Interviewer: The binder covers a largely helical surface, with adjoining loops, on a metallopeptidase from a Planctomycetota bacterium.

The target is: MHIPQAQSYVNLKKSNVQPWVILHEMAHAWHDQVVTFKDPEIIAAYRAAVESKKYDEVLHMKRKSTRHYALTDHKEYFAEGTEAYVGTNDFYPFVRPELKEHDPQFHAILEKIWGRP

The starting 72-residue minibinder is: QSLRRLLFRFFNQLLEILAEIRRYRRAGDFRRYRYARRIYRQLFRIFIRFARRVRDISRREIARSIRVLRRQ

Structure prediction before any mutation:
């Protein structure tokens, strides 16, 4: 079992510093204006993720298992995946190596978009 | 419109993280100091890529506008 990243207990004290929120919003803008929301590979990966149920109950940063926010729609799936690929997300998979193991199809798509680390 | 505004907000977040890094160092909070530095480096790399893309989009729009005007 993978334990959430140790930094889940080391948060920035100032409440207006929300780096993953700004990354999430950037991902939406990039999806819209560079990739397009109609990208068939992202839509197919999202549907496969829904059908596989592998995101239905995952660890959350606060230790409760719950439905991953990425299942909301393919746009949130892309933004949540971007957070895991680039930085640290609040649902498992939290980081890029975990994302690659959990959802290799989507990891490959994100690698094309964001480049190799 | 939305890309440039988002780039500005991204820049401001980086400035706030730098301020937090300084605060943590002065306070001896080395756990938060190291975490904030790691976050800063991750976001800075993405900020640069995002800024480059916004620049490239703007250049293409300018080039297209010039071509339209030259056909007059």

How do we judge its variants?

Designer: Each mutates the reference, the best binder so far, and is compared with it. All structures and changes in binding are computed, not measured.

Interviewer: Would F10H be a gain or a loss for binding?

Designer: A large predicted loss. In the binder's first helix, F10 rests against target I22 and M26. Histidine yields no reliable pose, so lost hydrophobic contact is only a possible cause, in this particular background.

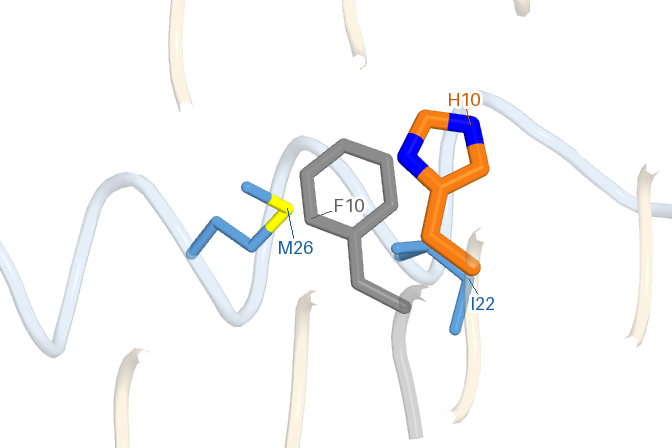
F10H beside target I22 and M26, with the old side chain gray, the new orange and target residues blue. Dashes in these pictures mark polar contacts in a single prediction; the text goes by what most predictions agree on, which may be fewer bonds.

Interviewer: What is the expected effect of E20D?

Designer: Weaker binding. Binder E20 lies against target K14, while aspartate, probably too short, finds no lasting partner. Binder Q13 also leaves target I22.

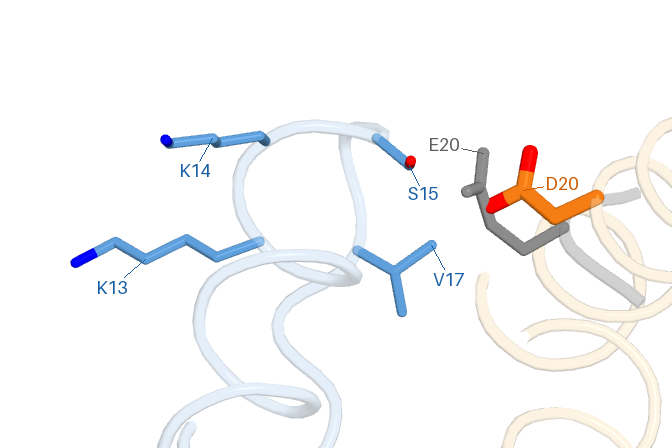
E20D near target K13, K14, S15 and V17.

Interviewer: What does L3M+R32T do to affinity?

Designer: Raises it in the prediction, so both carry forward. Binder position 3 keeps target Q33. In the second helix, R32 sits near the like charge of target K13; threonine instead meets target S8 and hydrogen-bonds to N11. Relieving repulsion may help, though neither mutation is isolated.

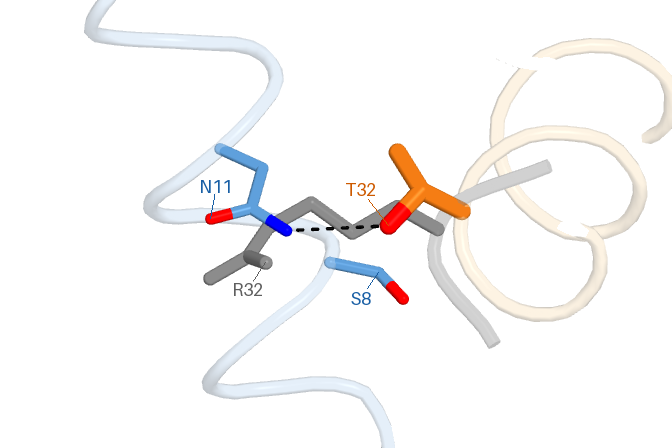
R32T near target S8 and N11, with the old binder laid onto the new pose.

Interviewer: Is L6F+R38A a gain or a loss?

Designer: A large modelled loss. Binder L6 touches target E25, and phenylalanine adds I22 and M26, but binder F50 loses target M26, suggesting crowding. Alanine removes only a glancing contact with target Q5.

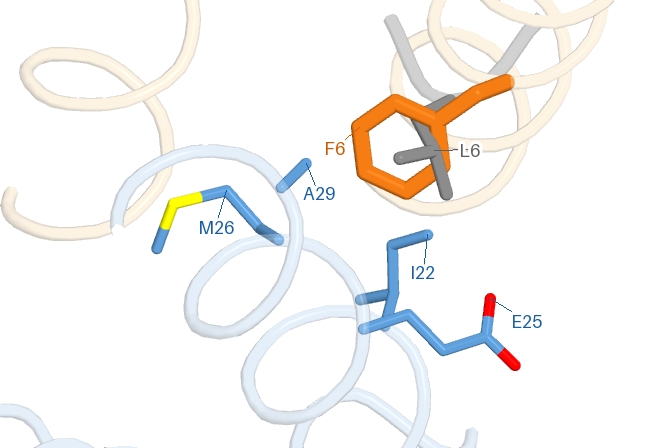
L6F among target I22, E25, M26 and A29.

Interviewer: What should we expect from R9L+I17T+Q42A?

Designer: Diminished predicted binding. Leucine gives up binder R9's salt bridge to target E25 and contact with I22. Binder I17 covers target V17 and P19, whereas threonine only grazes V17. Alanine retains target V86, so the first two mutations seem likelier causes.

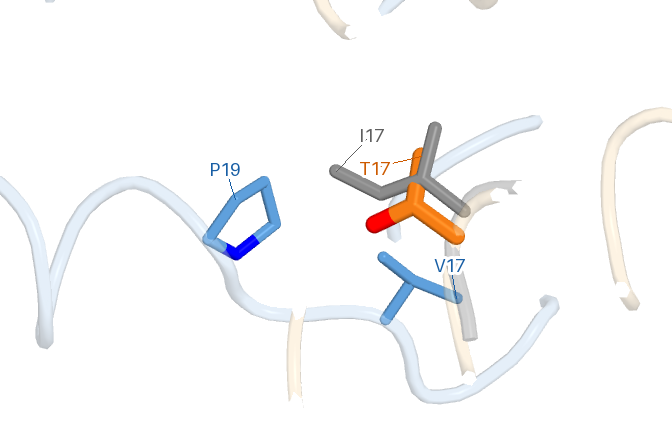
I17T beside target V17 and P19.

Interviewer: How does M3L+L6H+R38S affect affinity?

Designer: Predicted affinity drops sharply, with no dependable pose. In the reference, these positions respectively meet target Q33, meet E25 and brush Q5. Histidine may suit leucine's place poorly, but the effects cannot be separated.

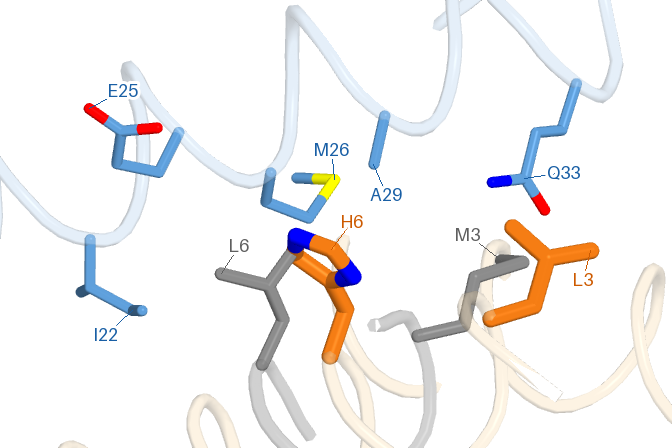
L6H+M3L near target I22, E25, M26 and Q33.

Interviewer: Would F10M+Y35E+R45Q help or hurt?

Designer: It is predicted to hurt badly, leaving the pose uncertain. Binder F10 contacts target I22 and M26, and binder R45 skims target P117. Binder Y35 has most to lose: it nestles among target Q5, S8, Y9, L12 and W20 and hydrogen-bonds to T88. Glutamate probably cannot replace that ring.

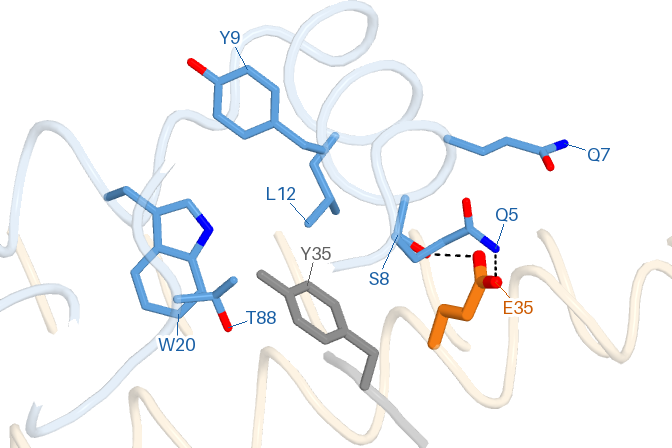
Y35E among target S8, Y9, L12, W20 and T88.

Interviewer: What is the expected effect of E16L+R49V+R53H?

Designer: Enhanced binding, making this the reference. Valine keeps target W30 and trades arginine's backbone hydrogen bond to target I113 for packing against W114. Histidine retains target W30 and V34, while leucine remains peripheral. A compact hydrophobic group plausibly suits those tryptophans, although the gain belongs to the trio.

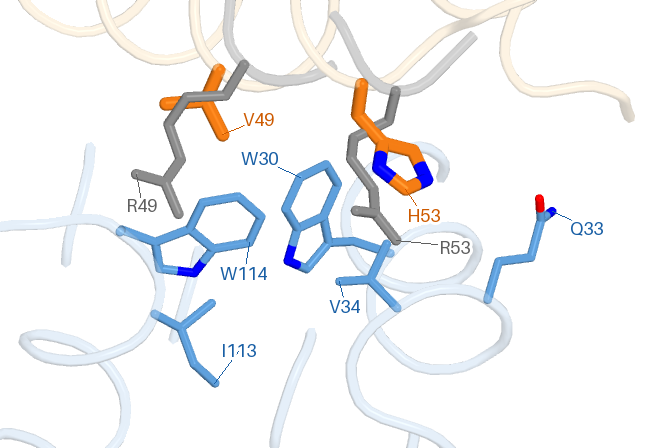
R49V+R53H near target W30, V34, I113 and W114.

Interviewer: What does M3L+L16E+F50W do to affinity?

Designer: Lowers it greatly, as computed. Binder position 50 exchanges target W114 for A29, position 3 loses target W30, and position 16 stays marginal. The larger ring may disturb the fit around the target's tryptophans.

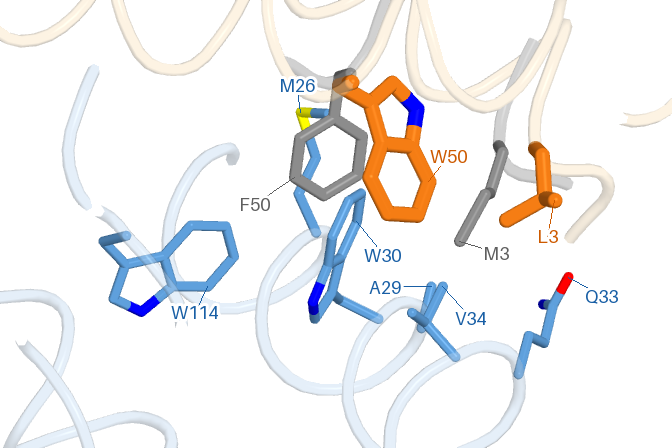
F50W+M3L near target M26, A29, W30 and W114.

Interviewer: Gain or loss for L6W+L16E+L43M?

Designer: A large predicted loss. Tryptophan keeps target E25 but swaps M26 for A29, methionine loses target W20, and glutamate hardly reaches the target. The leucines at binder positions 6 and 43 may simply fit better.

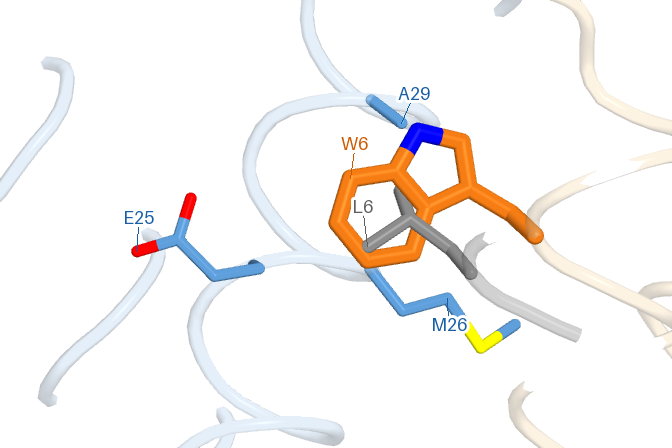
L6W beside target E25, M26 and A29.

Interviewer: How is Y24F expected to affect binding?

Designer: Hardly at all, so the reference stands. Binder Y24 hydrogen-bonds to the backbone of target N11. Phenylalanine lacks the hydroxyl but settles against target L12, perhaps compensating.

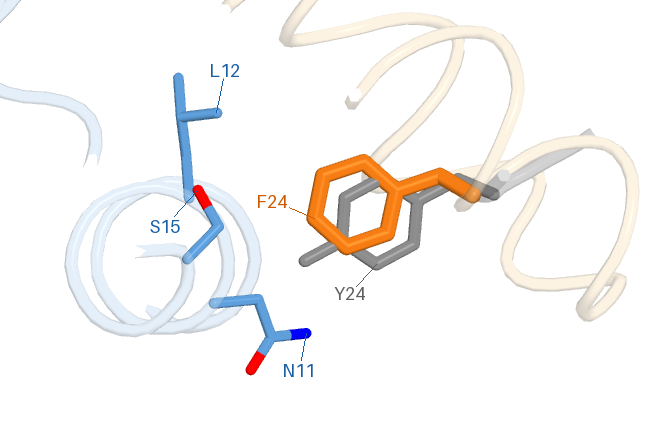
Y24F near target N11, L12 and S15.

Interviewer: What happens to affinity with F10V+Y24S+F50W?

Designer: It falls steeply in the model. Valine keeps target M26 but loses I22, serine lets go of target N11, and tryptophan again trades target W114 for A29. Any of these could contribute.

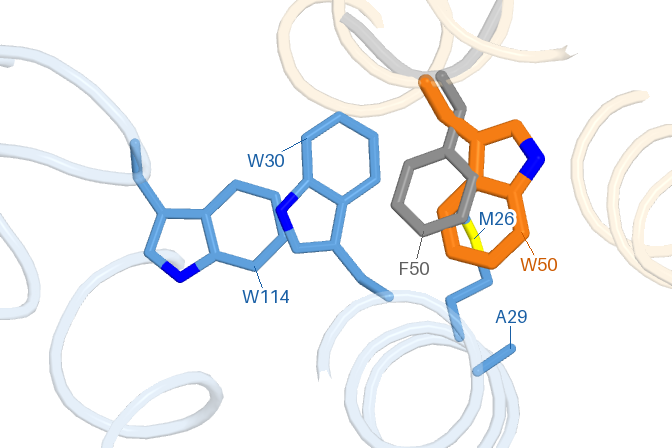
F50W among target M26, A29, W30 and W114.

Interviewer: Would R9Q+F10E be a gain or a loss?

Designer: A predicted gain, and both carry forward. Glutamine keeps target I22 without the salt bridge to E25. Glutamate preserves phenylalanine's contacts with target I22 and M26, adds P19 and hydrogen-bonds to the L23 backbone. Binder Q13 also gains contacts, including a bond to the backbone of target N16. These additions may outweigh the missing bridge.

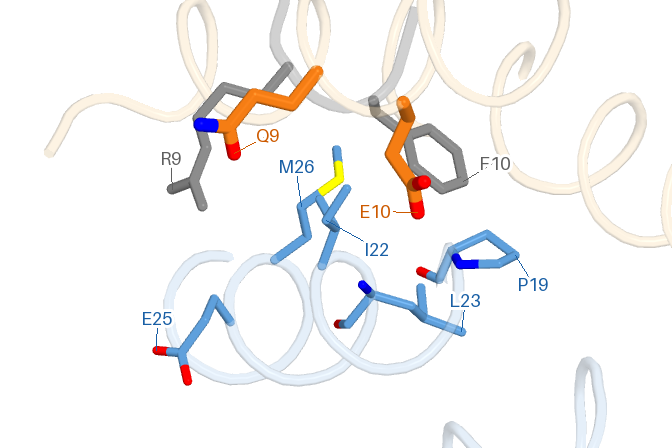
R9Q+F10E near target P19, I22, L23, E25 and M26.

Interviewer: What is expected of Q42P?

Designer: Much weaker predicted binding, without a trustworthy pose. Binder Q42 leans on target W20 from within the second helix. Proline cannot donate a backbone hydrogen bond and probably distorts that helix.

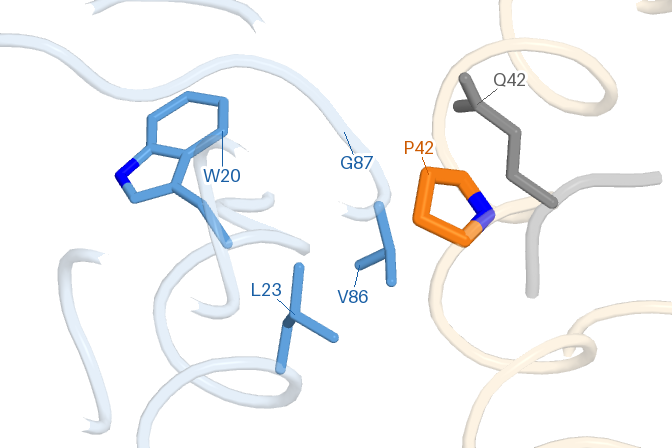
Q42P near target W20, L23, V86 and G87.

Interviewer: What does Y35K do to affinity?

Designer: Lowers it sharply, by prediction. The tyrosine lies against target Q5, S8, Y9 and L12, while lysine merely brushes S8. This single mutation suggests the patch needs a broad ring more than a flexible, charged chain.

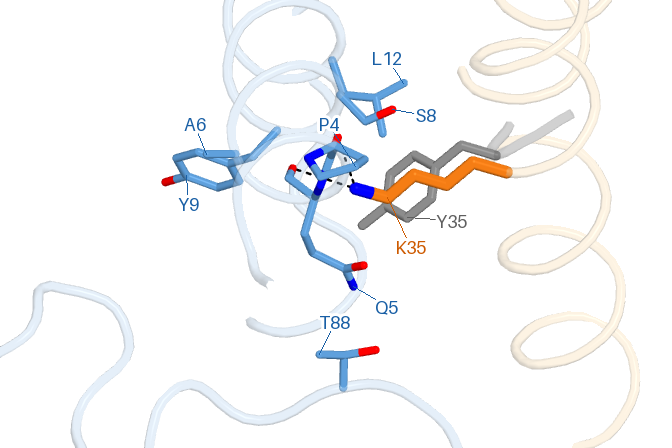
Y35K among target Q5, S8, Y9 and L12.

Interviewer: Is Q13S+Q42P a gain or a loss?

Designer: A large computed loss, with no settled pose. Binder Q13 bonds to the backbone of target N16 and Q18, which serine may not reach. But the proline is damaging alone, so serine's cost is unknown.

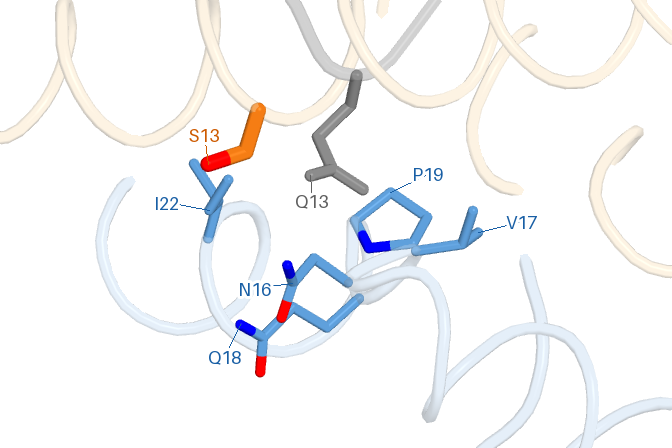
Q13S near target N16, Q18 and I22, with the variant laid onto the reference pose.

Interviewer: What effect should L6F+E20I have?

Designer: It is expected to diminish binding greatly, and no reliable pose emerges. Binder L6 fits against target I22, E25 and M26; binder E20 touches target L12 and hydrogen-bonds to S15. Isoleucine's side chain cannot make that bond, and phenylalanine may be too bulky.

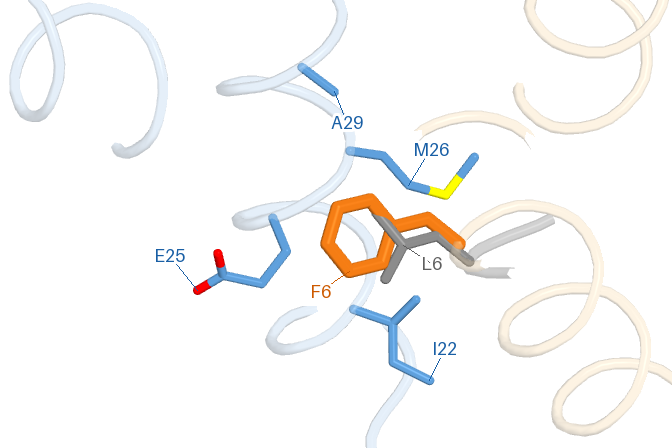
L6F beside target I22, E25, M26 and A29.

Interviewer: What does E10H do to affinity?

Designer: Raises predicted affinity, giving a new reference. Histidine keeps only target M26, dropping P19, I22 and the bond to L23. Meanwhile, binder M3 gains target Q33 and V34, and binder I17 regains target P19, though other contacts go. This does not clearly explain the gain. Histidine here fares badly in the starting design, so context appears to matter.

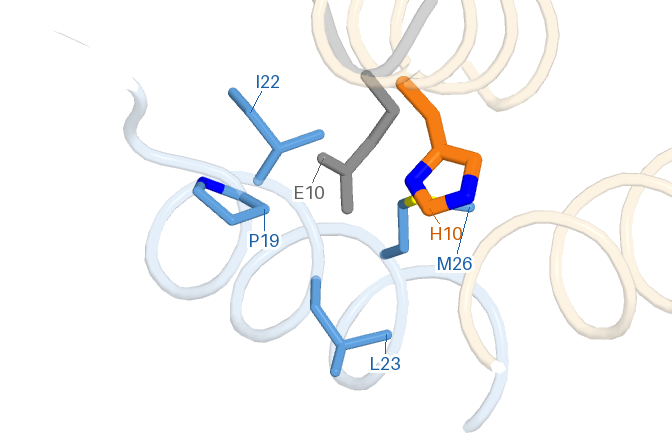
E10H near target P19, I22, L23 and M26.

Interviewer: Would H10F+R31K+R45F be a gain or a loss?

Designer: A large predicted loss. Binder position 10 adds target I22 and L23, and position 31 still skims target S8. Binder R45 gives up hydrogen bonds to the backbone of target W114 and G115 for a ring against P117. Those bonds may matter more than added packing, but R45F is not isolated.

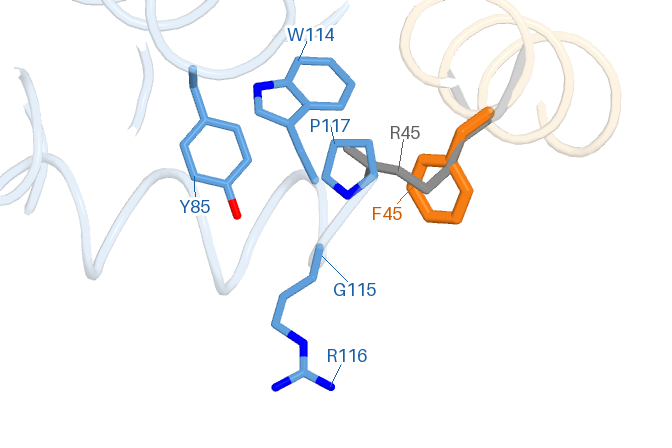
R45F near target W114, G115 and P117.

Interviewer: Which design is best overall?

Designer: The one carrying L3M+R9Q+F10H+E16L+R32T+R49V+R53H. It is predicted to bind far better than the start, with a confidently modelled interface.

Its sequence is: QSMRRLLFQHFNQLLLILAEIRRYRRAGDFRTYRYARRIYRQLFRIFIVFARHVRDISRREIARSIRVLRRQ

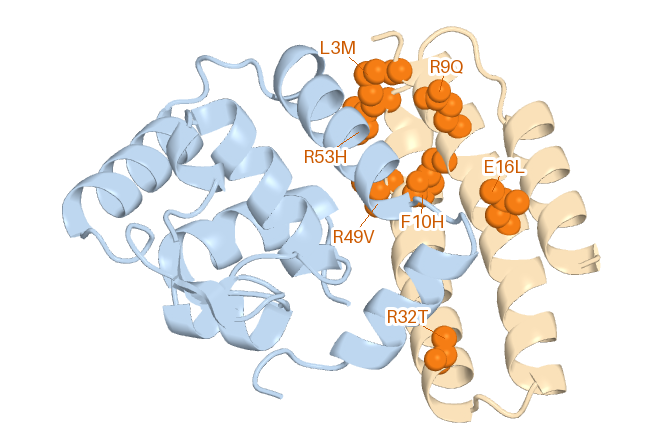
The final complex, with the target pale blue, the binder pale orange and side chains that differ from the start as orange spheres.

Interviewer: What does this target want from a binder?

Designer: Along the binder's first helix, the predictions favor moderately sized hydrophobic side chains: M3 against target Q33 and V34, binder L6 against target E25 and M26, and binder I17 against target V17 and P19. Polar residues sit among them, with binder Q13 bonding to the target's backbone and binder E20 offering more reach than aspartate. Position 10 depends on context, with histidine favored in the final setting.

On the second helix, they favor a small hydrogen-bonding residue at 32 for target N11, tyrosine at 35 for the patch around target Y9 and L12, and arginine at 45 for the backbone of target W114 and G115. Binder V49, F50 and H53 gather around target W30. Several of these preferences rest on combined mutations.

They disfavor proline at binder position 42 and a charged replacement at 35. Less certainly, since other mutations always accompany them, they also disfavor rings at 6 and tryptophan at 50.